The target was the bacterial large ribosomal subunit protein bL21.

Target sequence: MTIAVIATGGKQYIVTKDTKVRVEKIDGKKGDTVTFDTVLLIADDAGKACKLGTPKIAGAVVTAKILRQGRAKKVIIGKYKNKTRYRRTQGHKQYFTEVEISNIQEKKG

Starting binder: GVRELLRALRNAIPENAYDLFDELARSARKLAREGDFRRLREIERLFRRLRRKFRGEPDIVDKINAVRLMMRYQFRRARARMQ

In silico complex, binder last:
């Protein structure tokens, strides 16, 4: 089983084939295929093969399908302070795209 | 061994950082199988220190974060297999 670390939207995610991951929002609809071309690490699940990019692994891609678009619940800090004012200002919504990993390709052969 | 690698990482400089993190990533499964939760916490503290040390080197910080995710994955997997 191949493991990869991808970077998108300023964050990194560890992924394997057929896993679901919530990433920073990506434009698209359910069923659309997306390609992540910033792959920082690819490794064999057995722990033998490991490749790190400098900064990314040239030619490596991870493909996925969009499952849905969504919104994450915002965590509120400062619970005793300006509660009413905070409610009037609709908080910072954290949009995400949920994807299912289709393939991890180390490079075009 | 692993202890020597962790000591070398404490003294990492930009010139050797990629090689050291590459070696750590290659050792991740062995560390997870031999280590326990205390070893993972020790490594996480080391990563926090290294991220601060290399905060002006965004490519190195990206590698630290990638190897951290790999380490966490291997530790979780090792725990699941011990049942």
């Amino acid at each position: 089983m191949t493991i990869a670390v991808i970077a998108t939207g300023g964050k990194q995610y560890i992924v394997t084939k057929d896993t679901k991951v919530r990433v920073e929002k990506i434009d698209g609809k359910k069923g659309d295929t997306v390609t992540f071309d910033t792959v920082l690490l690819i490794a064999d699940d057995a722990g033998k093969a490991c490749k790190l990019g400098t900064p990314k692994i040239a030619g490596a891609v991870v493909t996925a399908k969009i499952l849905r678009q969504g919104r994450a619940k915002k965590v509120i800090i400062g619970k005793y302070k300006n509660k009413t004012r905070y409610r009037r200002t609709q908080g910072h919504k954290q949009y995400f795209t949920e994807v299912e990993i289709s393939n991890i390709q180390e490079k075009k052969g | 061994g692993v202890r020597e690698l962790l000591r070398a990482l404490r003294n990492a400089i930009p010139e050797n950082a990629y090689d050291l993190f590459d070696e750590l990533a290659r050792s991740a499964r062995k560390l997870a199988r031999e280590g326990d939760f205390r070893r993972l916490r020790e490594i996480e503290r080391l990563f926090r220190r290294l991220r601060r040390k290399f905060r002006g080197e965004p490519d190195i910080v990206d590698k630290i974060n990638a190897v951290r995710l790999m380490m966490r994955y291997q530790f979780r997997r090792a725990r699941a297999r011990m049942q």

All structures and binding effects described here were predicted by computation, and none was measured.

## Design 1: F21L and D22E

F21L and D22E altered the binder's second helix, where Phe21 grazed the target's Leu52 and Asp22 rested against it. The pair was predicted to strengthen binding greatly, and this design became the parent. Leu21 remained peripheral, while Glu22 added a hydrogen bond to the Leu52 backbone. Glutamate's longer reach may have helped, but neither change was tested alone.

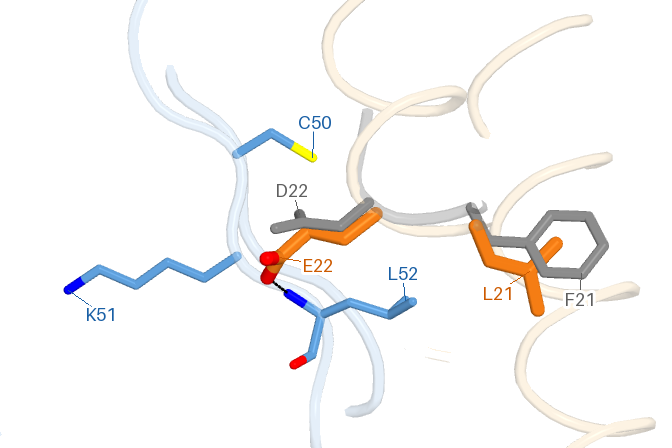
F21L and D22E near Cys50, Lys51 and Leu52, with old side chains gray, new ones orange and target residues blue. These views use one predicted model apiece and draw its polar contacts as dashes; some don't hold up in repeat predictions, and the text doesn't count them.

## Design 2: D62I

In the binder's fourth helix, D62I replaced an aspartate whose backbone hydrogen-bonded to the target's Gln12. The change was computed to be strongly unfavorable and was dropped. Ile62 met target Leu40, but the backbone bonds from binder positions 62 and 66 to Gln12 disappeared. The new hydrophobic contact probably could not repay that loss.

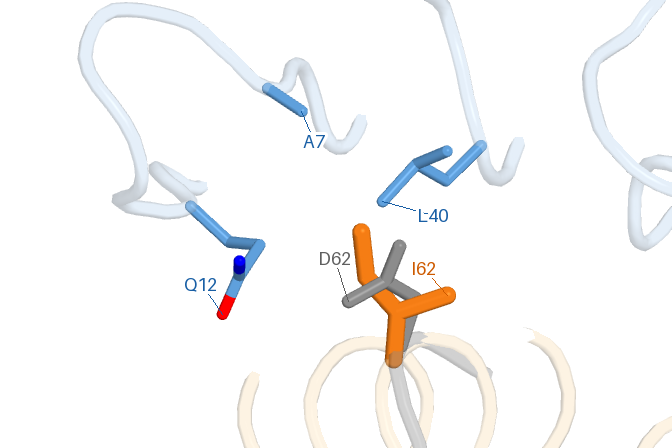
D62I beside target Ala7, Gln12 and Leu40.

## Design 3: K63S

K63S shortened a fourth-helix lysine that lay against the target's Leu40, Leu52, Gly53 and Pro55 and hydrogen-bonded to the Pro55 backbone. Predicted to be helpful, it joined the parent. Ser63 only brushed this patch, while binder Arg29 rearranged to bond with the backbone of target Asp44, Gly47 and Lys48. A small, neutral residue may have let the helix settle without burying a charge.

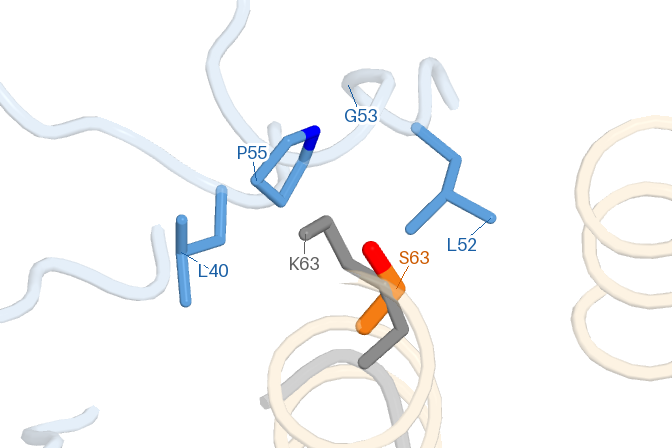
K63S beside target Leu40, Leu52, Gly53 and Pro55.

## Design 4: A66V

A66V enlarged a fourth-helix alanine that sat on the target's Val5 and Leu40, its backbone bonded to Gln12. It was predicted to weaken binding, so alanine stayed. Val66 additionally reached target Leu41 and Leu52 but lost the Gln12 bond. Despite the hydrophobic surroundings, the branched side chain may have been too bulky for a close approach.

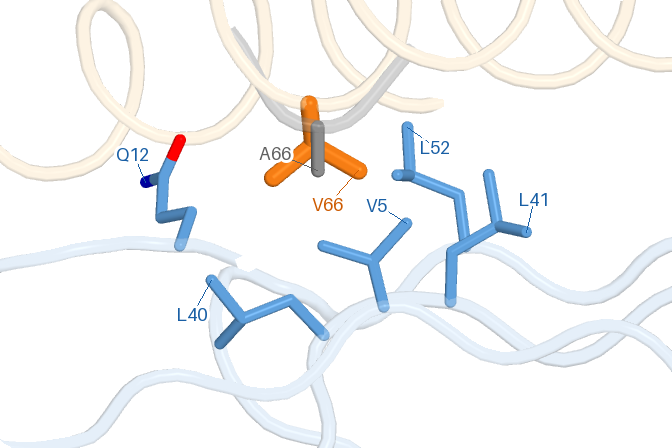
A66V among target Val5, Gln12, Leu40, Leu41 and Leu52.

## Design 5: A66I and Y73V

A66I replaced the same alanine, and Y73V removed a fourth-helix ring that covered the target's Ile3 and Ile14. Together they were predicted to be very harmful and were discarded. No reliable binding arrangement emerged, so new contacts could not be assigned. Crowding at position 66 and lost hydrophobic cover at 73 were both plausible causes.

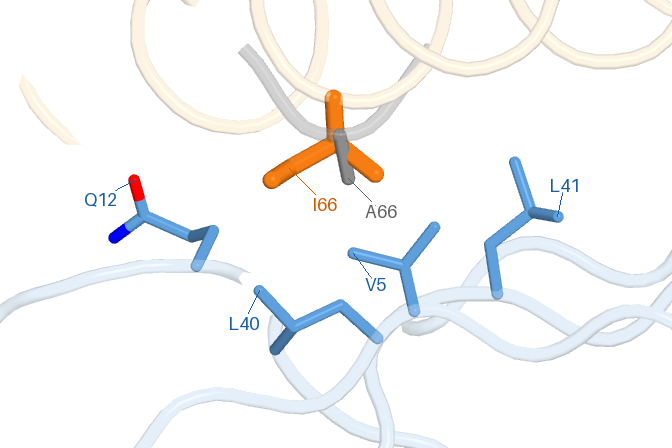
A66I with target Val5, Gln12, Leu40 and Leu41.

## Design 6: Y18N and L21V

Y18N and L21V shrank two second-helix residues: Tyr18 leaned on the target's Thr54, and Leu21 skimmed its Leu52. The combination was computed to be highly unfavorable, and the parent stood. Asn18 still met Thr54, and Val21 made firmer contact with Leu52, so the local contacts did not explain the result.

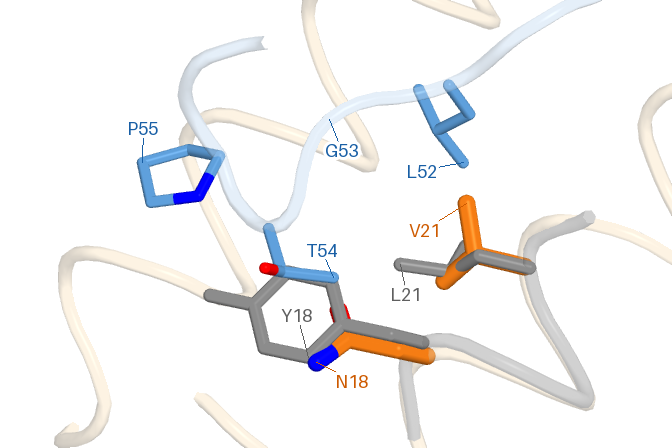
Y18N and L21V near target Leu52, Gly53, Thr54 and Pro55.

## Design 7: R29E and R33Q

R29E and R33Q replaced second-helix arginines that hydrogen-bonded to the target's backbone, Arg29 at Asp44, Gly47, Lys48 and Ala49, and Arg33 at Asp44, Asp45 and Gly47. The changes were predicted to be harmless but were not kept. Neither new residue held a lasting contact. The binder shifted, bringing its Leu5 and Ala8 onto target Leu41 and Leu52, which perhaps compensated.

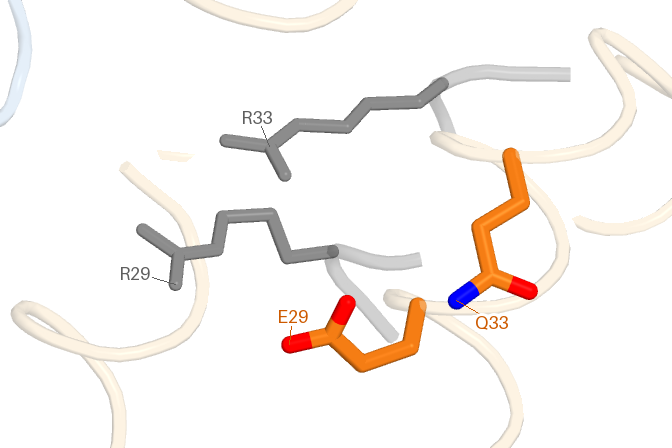
R29E and R33Q, with the old binder overlaid on the new pose and no target residue near enough to draw.

## Design 8: N65T and A66Q

N65T changed a fourth-helix asparagine at the fringe of the target's Gln12, while A66Q replaced the alanine over its Val5 and Leu40. Binding was predicted to weaken sharply, and both were set aside. The binder could not be placed with confidence. A long, polar glutamine probably fitted poorly at position 66, although Thr65 may have contributed.

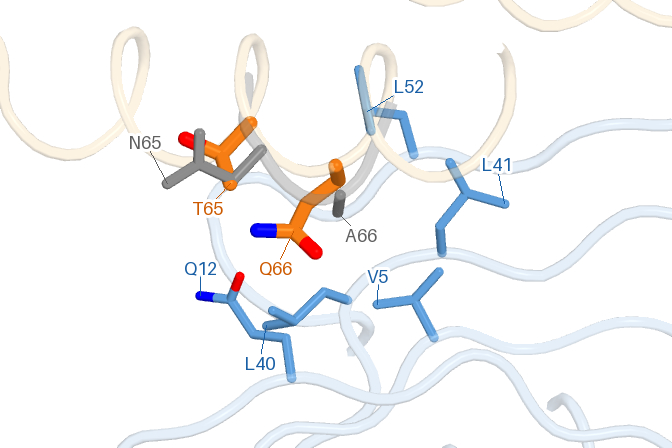
N65T and A66Q with target Val5, Gln12, Leu40, Leu41 and Leu52.

## Design 9: Y18L

Y18L exchanged the tyrosine lying on the target's Thr54 for leucine. The effect was computed to be neutral, and the parent kept tyrosine. Leu18 preserved the contact, suggesting that neither the aromatic ring nor its hydroxyl was essential.

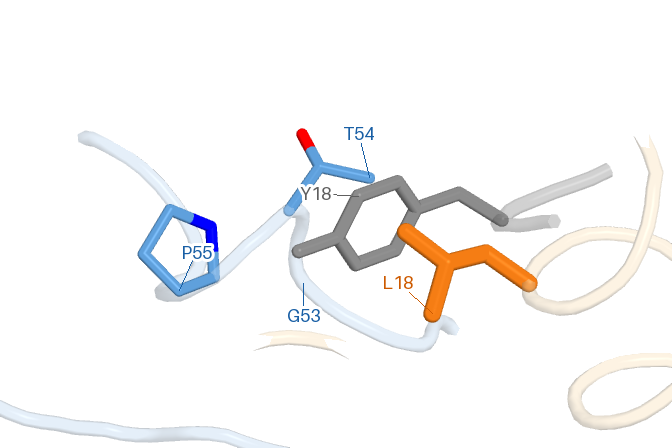
Y18L beside target Gly53, Thr54 and Pro55.

## Design 10: Y18V and R29K

Y18V replaced the same tyrosine, and R29K changed the arginine bonded to the target's backbone between Asp44 and Ala49. Predicted binding hardly moved, and neither was adopted. Val18 touched target Leu52 and Thr54, while Lys29 met target Ala46 and formed a salt bridge and a backbone hydrogen bond with Asp45. Binder Arg33 lost contacts with that loop, so gains and losses may have cancelled.

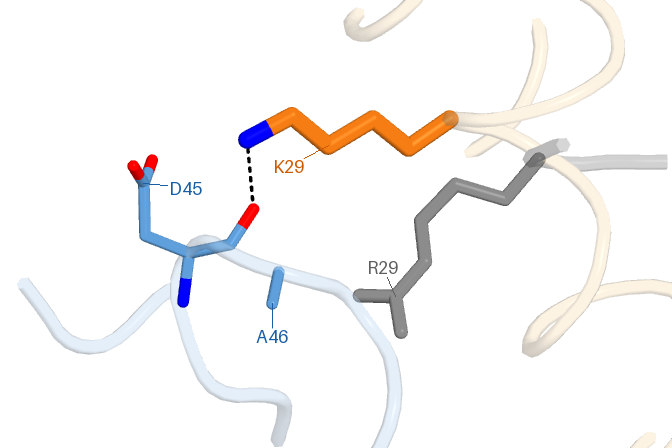
R29K near target Asp45 and Ala46, with the old binder overlaid on the new pose.

## Design 11: R26K

R26K swapped a second-helix arginine that only just reached the target's Cys50. It was predicted to be harmless, leaving the parent in place. Lys26 found no stable partner, but it kept the positive charge, and there was probably little contact to lose.

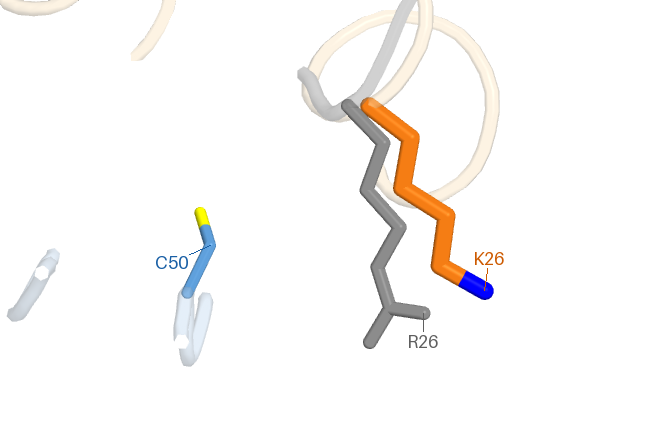
R26K near target Cys50.

## Design 12: E22S and Q74I

E22S shortened a glutamate that, in this parent, lightly touched the target's Cys50 and Leu52. Q74I replaced a fourth-helix glutamine bonded to the side chain and backbone of target Asp45. The pair was computed to be neutral and was not retained. Ser22 rested on Leu52, and Ile74 made no persistent contact, suggesting that the glutamine's bonds were dispensable or their loss was offset.

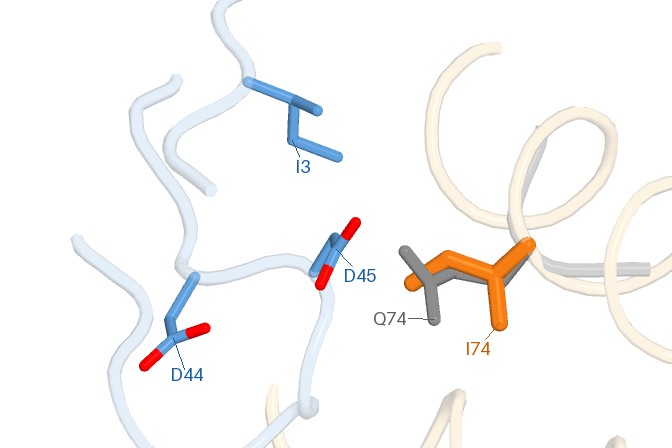
Q74I near target Ile3, Asp44 and Asp45.

## Design 13: L21Y and S63F

L21Y and S63F introduced aromatic rings where Leu21 grazed the target's Leu52 and Ser63 skirted its Leu52, Gly53 and Pro55. This was predicted to be very harmful, and the parent remained. Tyr21 lost steady contact, Phe63 pressed on Leu52 and Gly53, and the binder moved, separating its Tyr18 from target Thr54. Added bulk at either position could have displaced it.

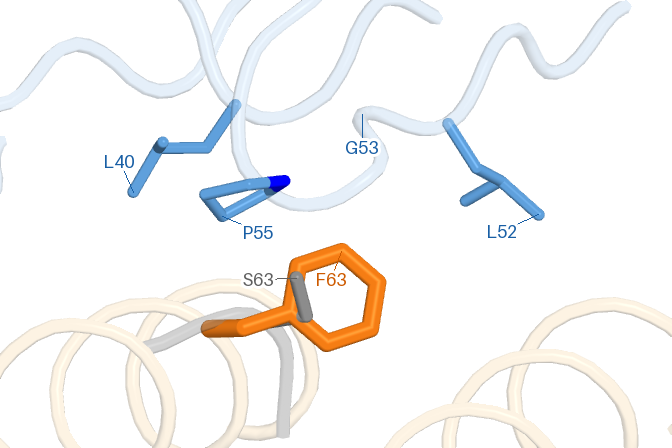
S63F beside target Leu40, Leu52, Gly53 and Pro55.

## Design 14: L69I and R76L

L69I and R76L altered the fourth helix, where Leu69 spanned the target's Val5, Gln12, Tyr13 and Ile14, and Arg76 brushed Ile14. They were predicted to leave binding about the same and were not carried forward. Ile69 retained only Gln12 and Ile14, and Leu76 had no consistent partner. The lost contacts apparently mattered little.

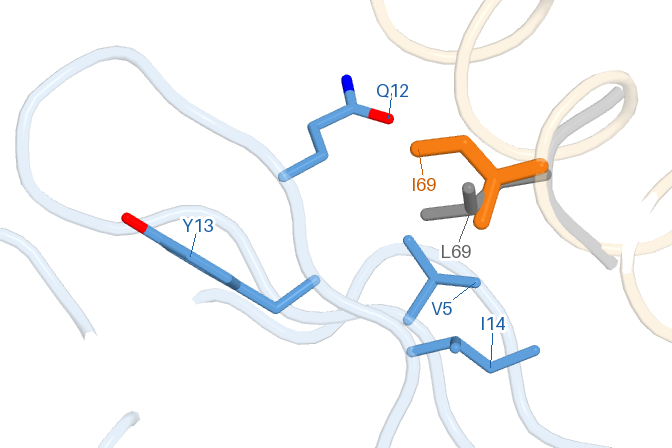
L69I beside target Val5, Gln12, Tyr13 and Ile14.

## Design 15: L69G

L69G removed that leucine's side chain from the same target patch altogether. The change was computed to be neutral, and leucine stayed. Gly69 scarcely reached target Ile14, while binder Met70 gained contact with target Ile3 and binder Arg26 with target Cys50. These may have compensated, or Leu69 may have contributed less than its broad contact suggested.

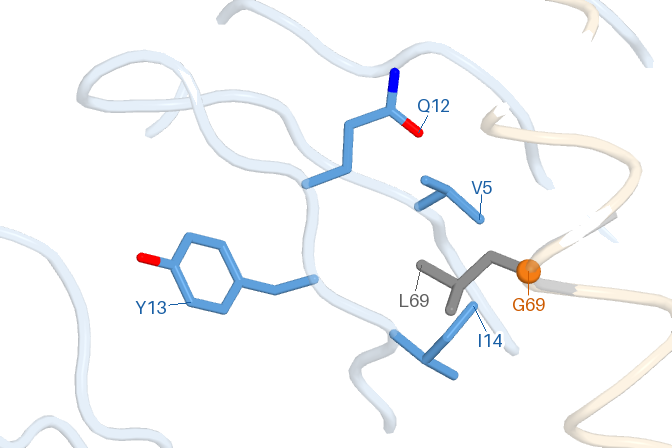
L69G beside target Val5, Gln12, Tyr13 and Ile14.

## Design 16: R29I and D59G

R29I replaced the arginine bonded to the target's backbone between Asp44 and Ala49, and D59G removed a fourth-helix side chain resting on target Pro55. The pair was computed to be favorable and entered the parent. Ile29 lay against target Gly47, and Gly59 largely withdrew from Pro55, which binder Tyr18 now reached. Binder Arg26 bonded to the backbone of target Cys50. Removing charges from the interface may have lowered the cost of shedding water, but neither change could be credited alone.

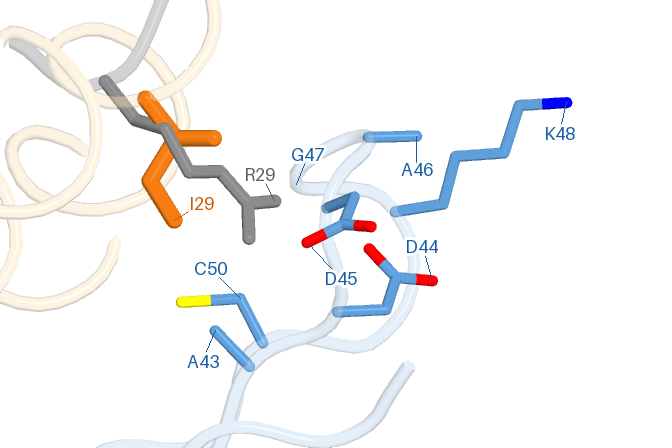
R29I near target Ala43 through Lys48 and Cys50.

## Design 17: K30F and S63K

K30F changed a second-helix lysine just touching the target's Ala46, and S63K restored lysine where serine now sat on target Leu52. The changes were predicted to weaken binding greatly and were dropped. Phe30 made no lasting contact. Lys63 again bonded to the backbone of target Pro55, while binder Tyr18 lost its contact there. Lysine may have crowded this patch, consistent with design 3, though Phe30 could have shared the blame.

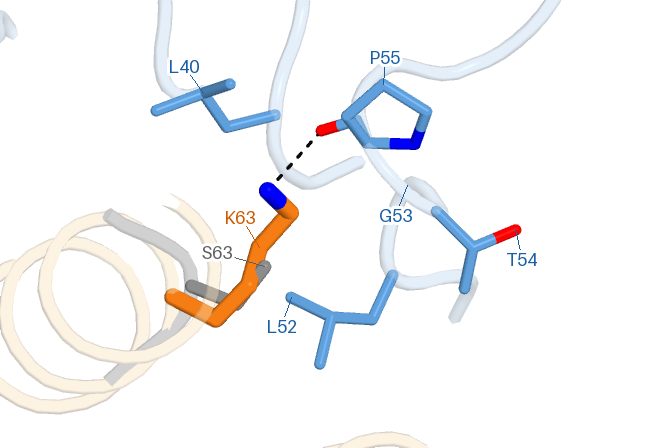
S63K beside target Leu40 and Leu52 through Pro55.

## The resulting binder

Design 16 was the best overall. It carried F21L, D22E, R29I, D59G and K63S, had a confidently modelled interface, and was predicted to bind far more strongly than the starting binder.

Final binder: GVRELLRALRNAIPENAYDLLEELARSAIKLAREGDFRRLREIERLFRRLRRKFRGEPGIVDSINAVRLMMRYQFRRARARMQ

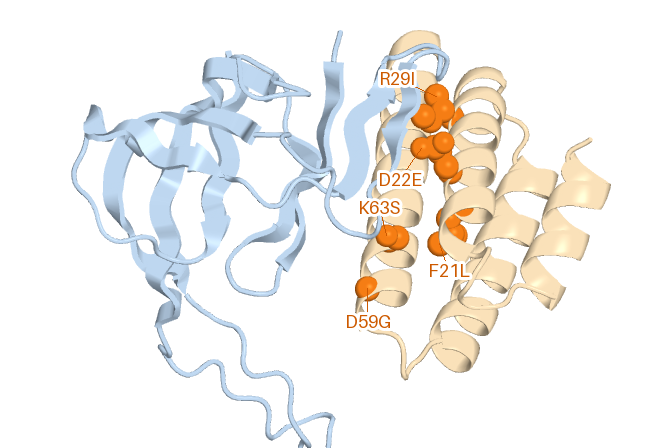
The final complex, with the target pale blue, the binder pale orange and the changed side chains as orange spheres.

## What the predictions favored

The predictions favored a helix lying close against the target's hydrophobic strands. Binder Ala66 sat on target Val5 and Leu40, binder Val67 on target Leu52, and binder Met70 and Tyr73 over target Ile3 and Ile14. The clearest preferences on the binder were alanine at 66, serine over lysine at 63, and aspartate over isoleucine at 62, with the backbone bonds to target Gln12 intact. Hydrophobic side chains appeared to suit 67, 70 and 73, though none was varied alone.

On the second helix, the favored design had Leu21, Glu22 against target Leu52, and Ile29 against target Gly47. Position 18 accepted tyrosine, leucine or valine, suggesting that some nonpolar surface sufficed. Binder positions 26, 33, 69, 74 and 76 tolerated change, and many hydrogen bonds around the target's Asp45 loop seemed replaceable.

The predictions argued chiefly against enlarging binder position 66, placing a long or bulky residue at 63, or trading the bonds to target Gln12 for extra hydrophobic contact.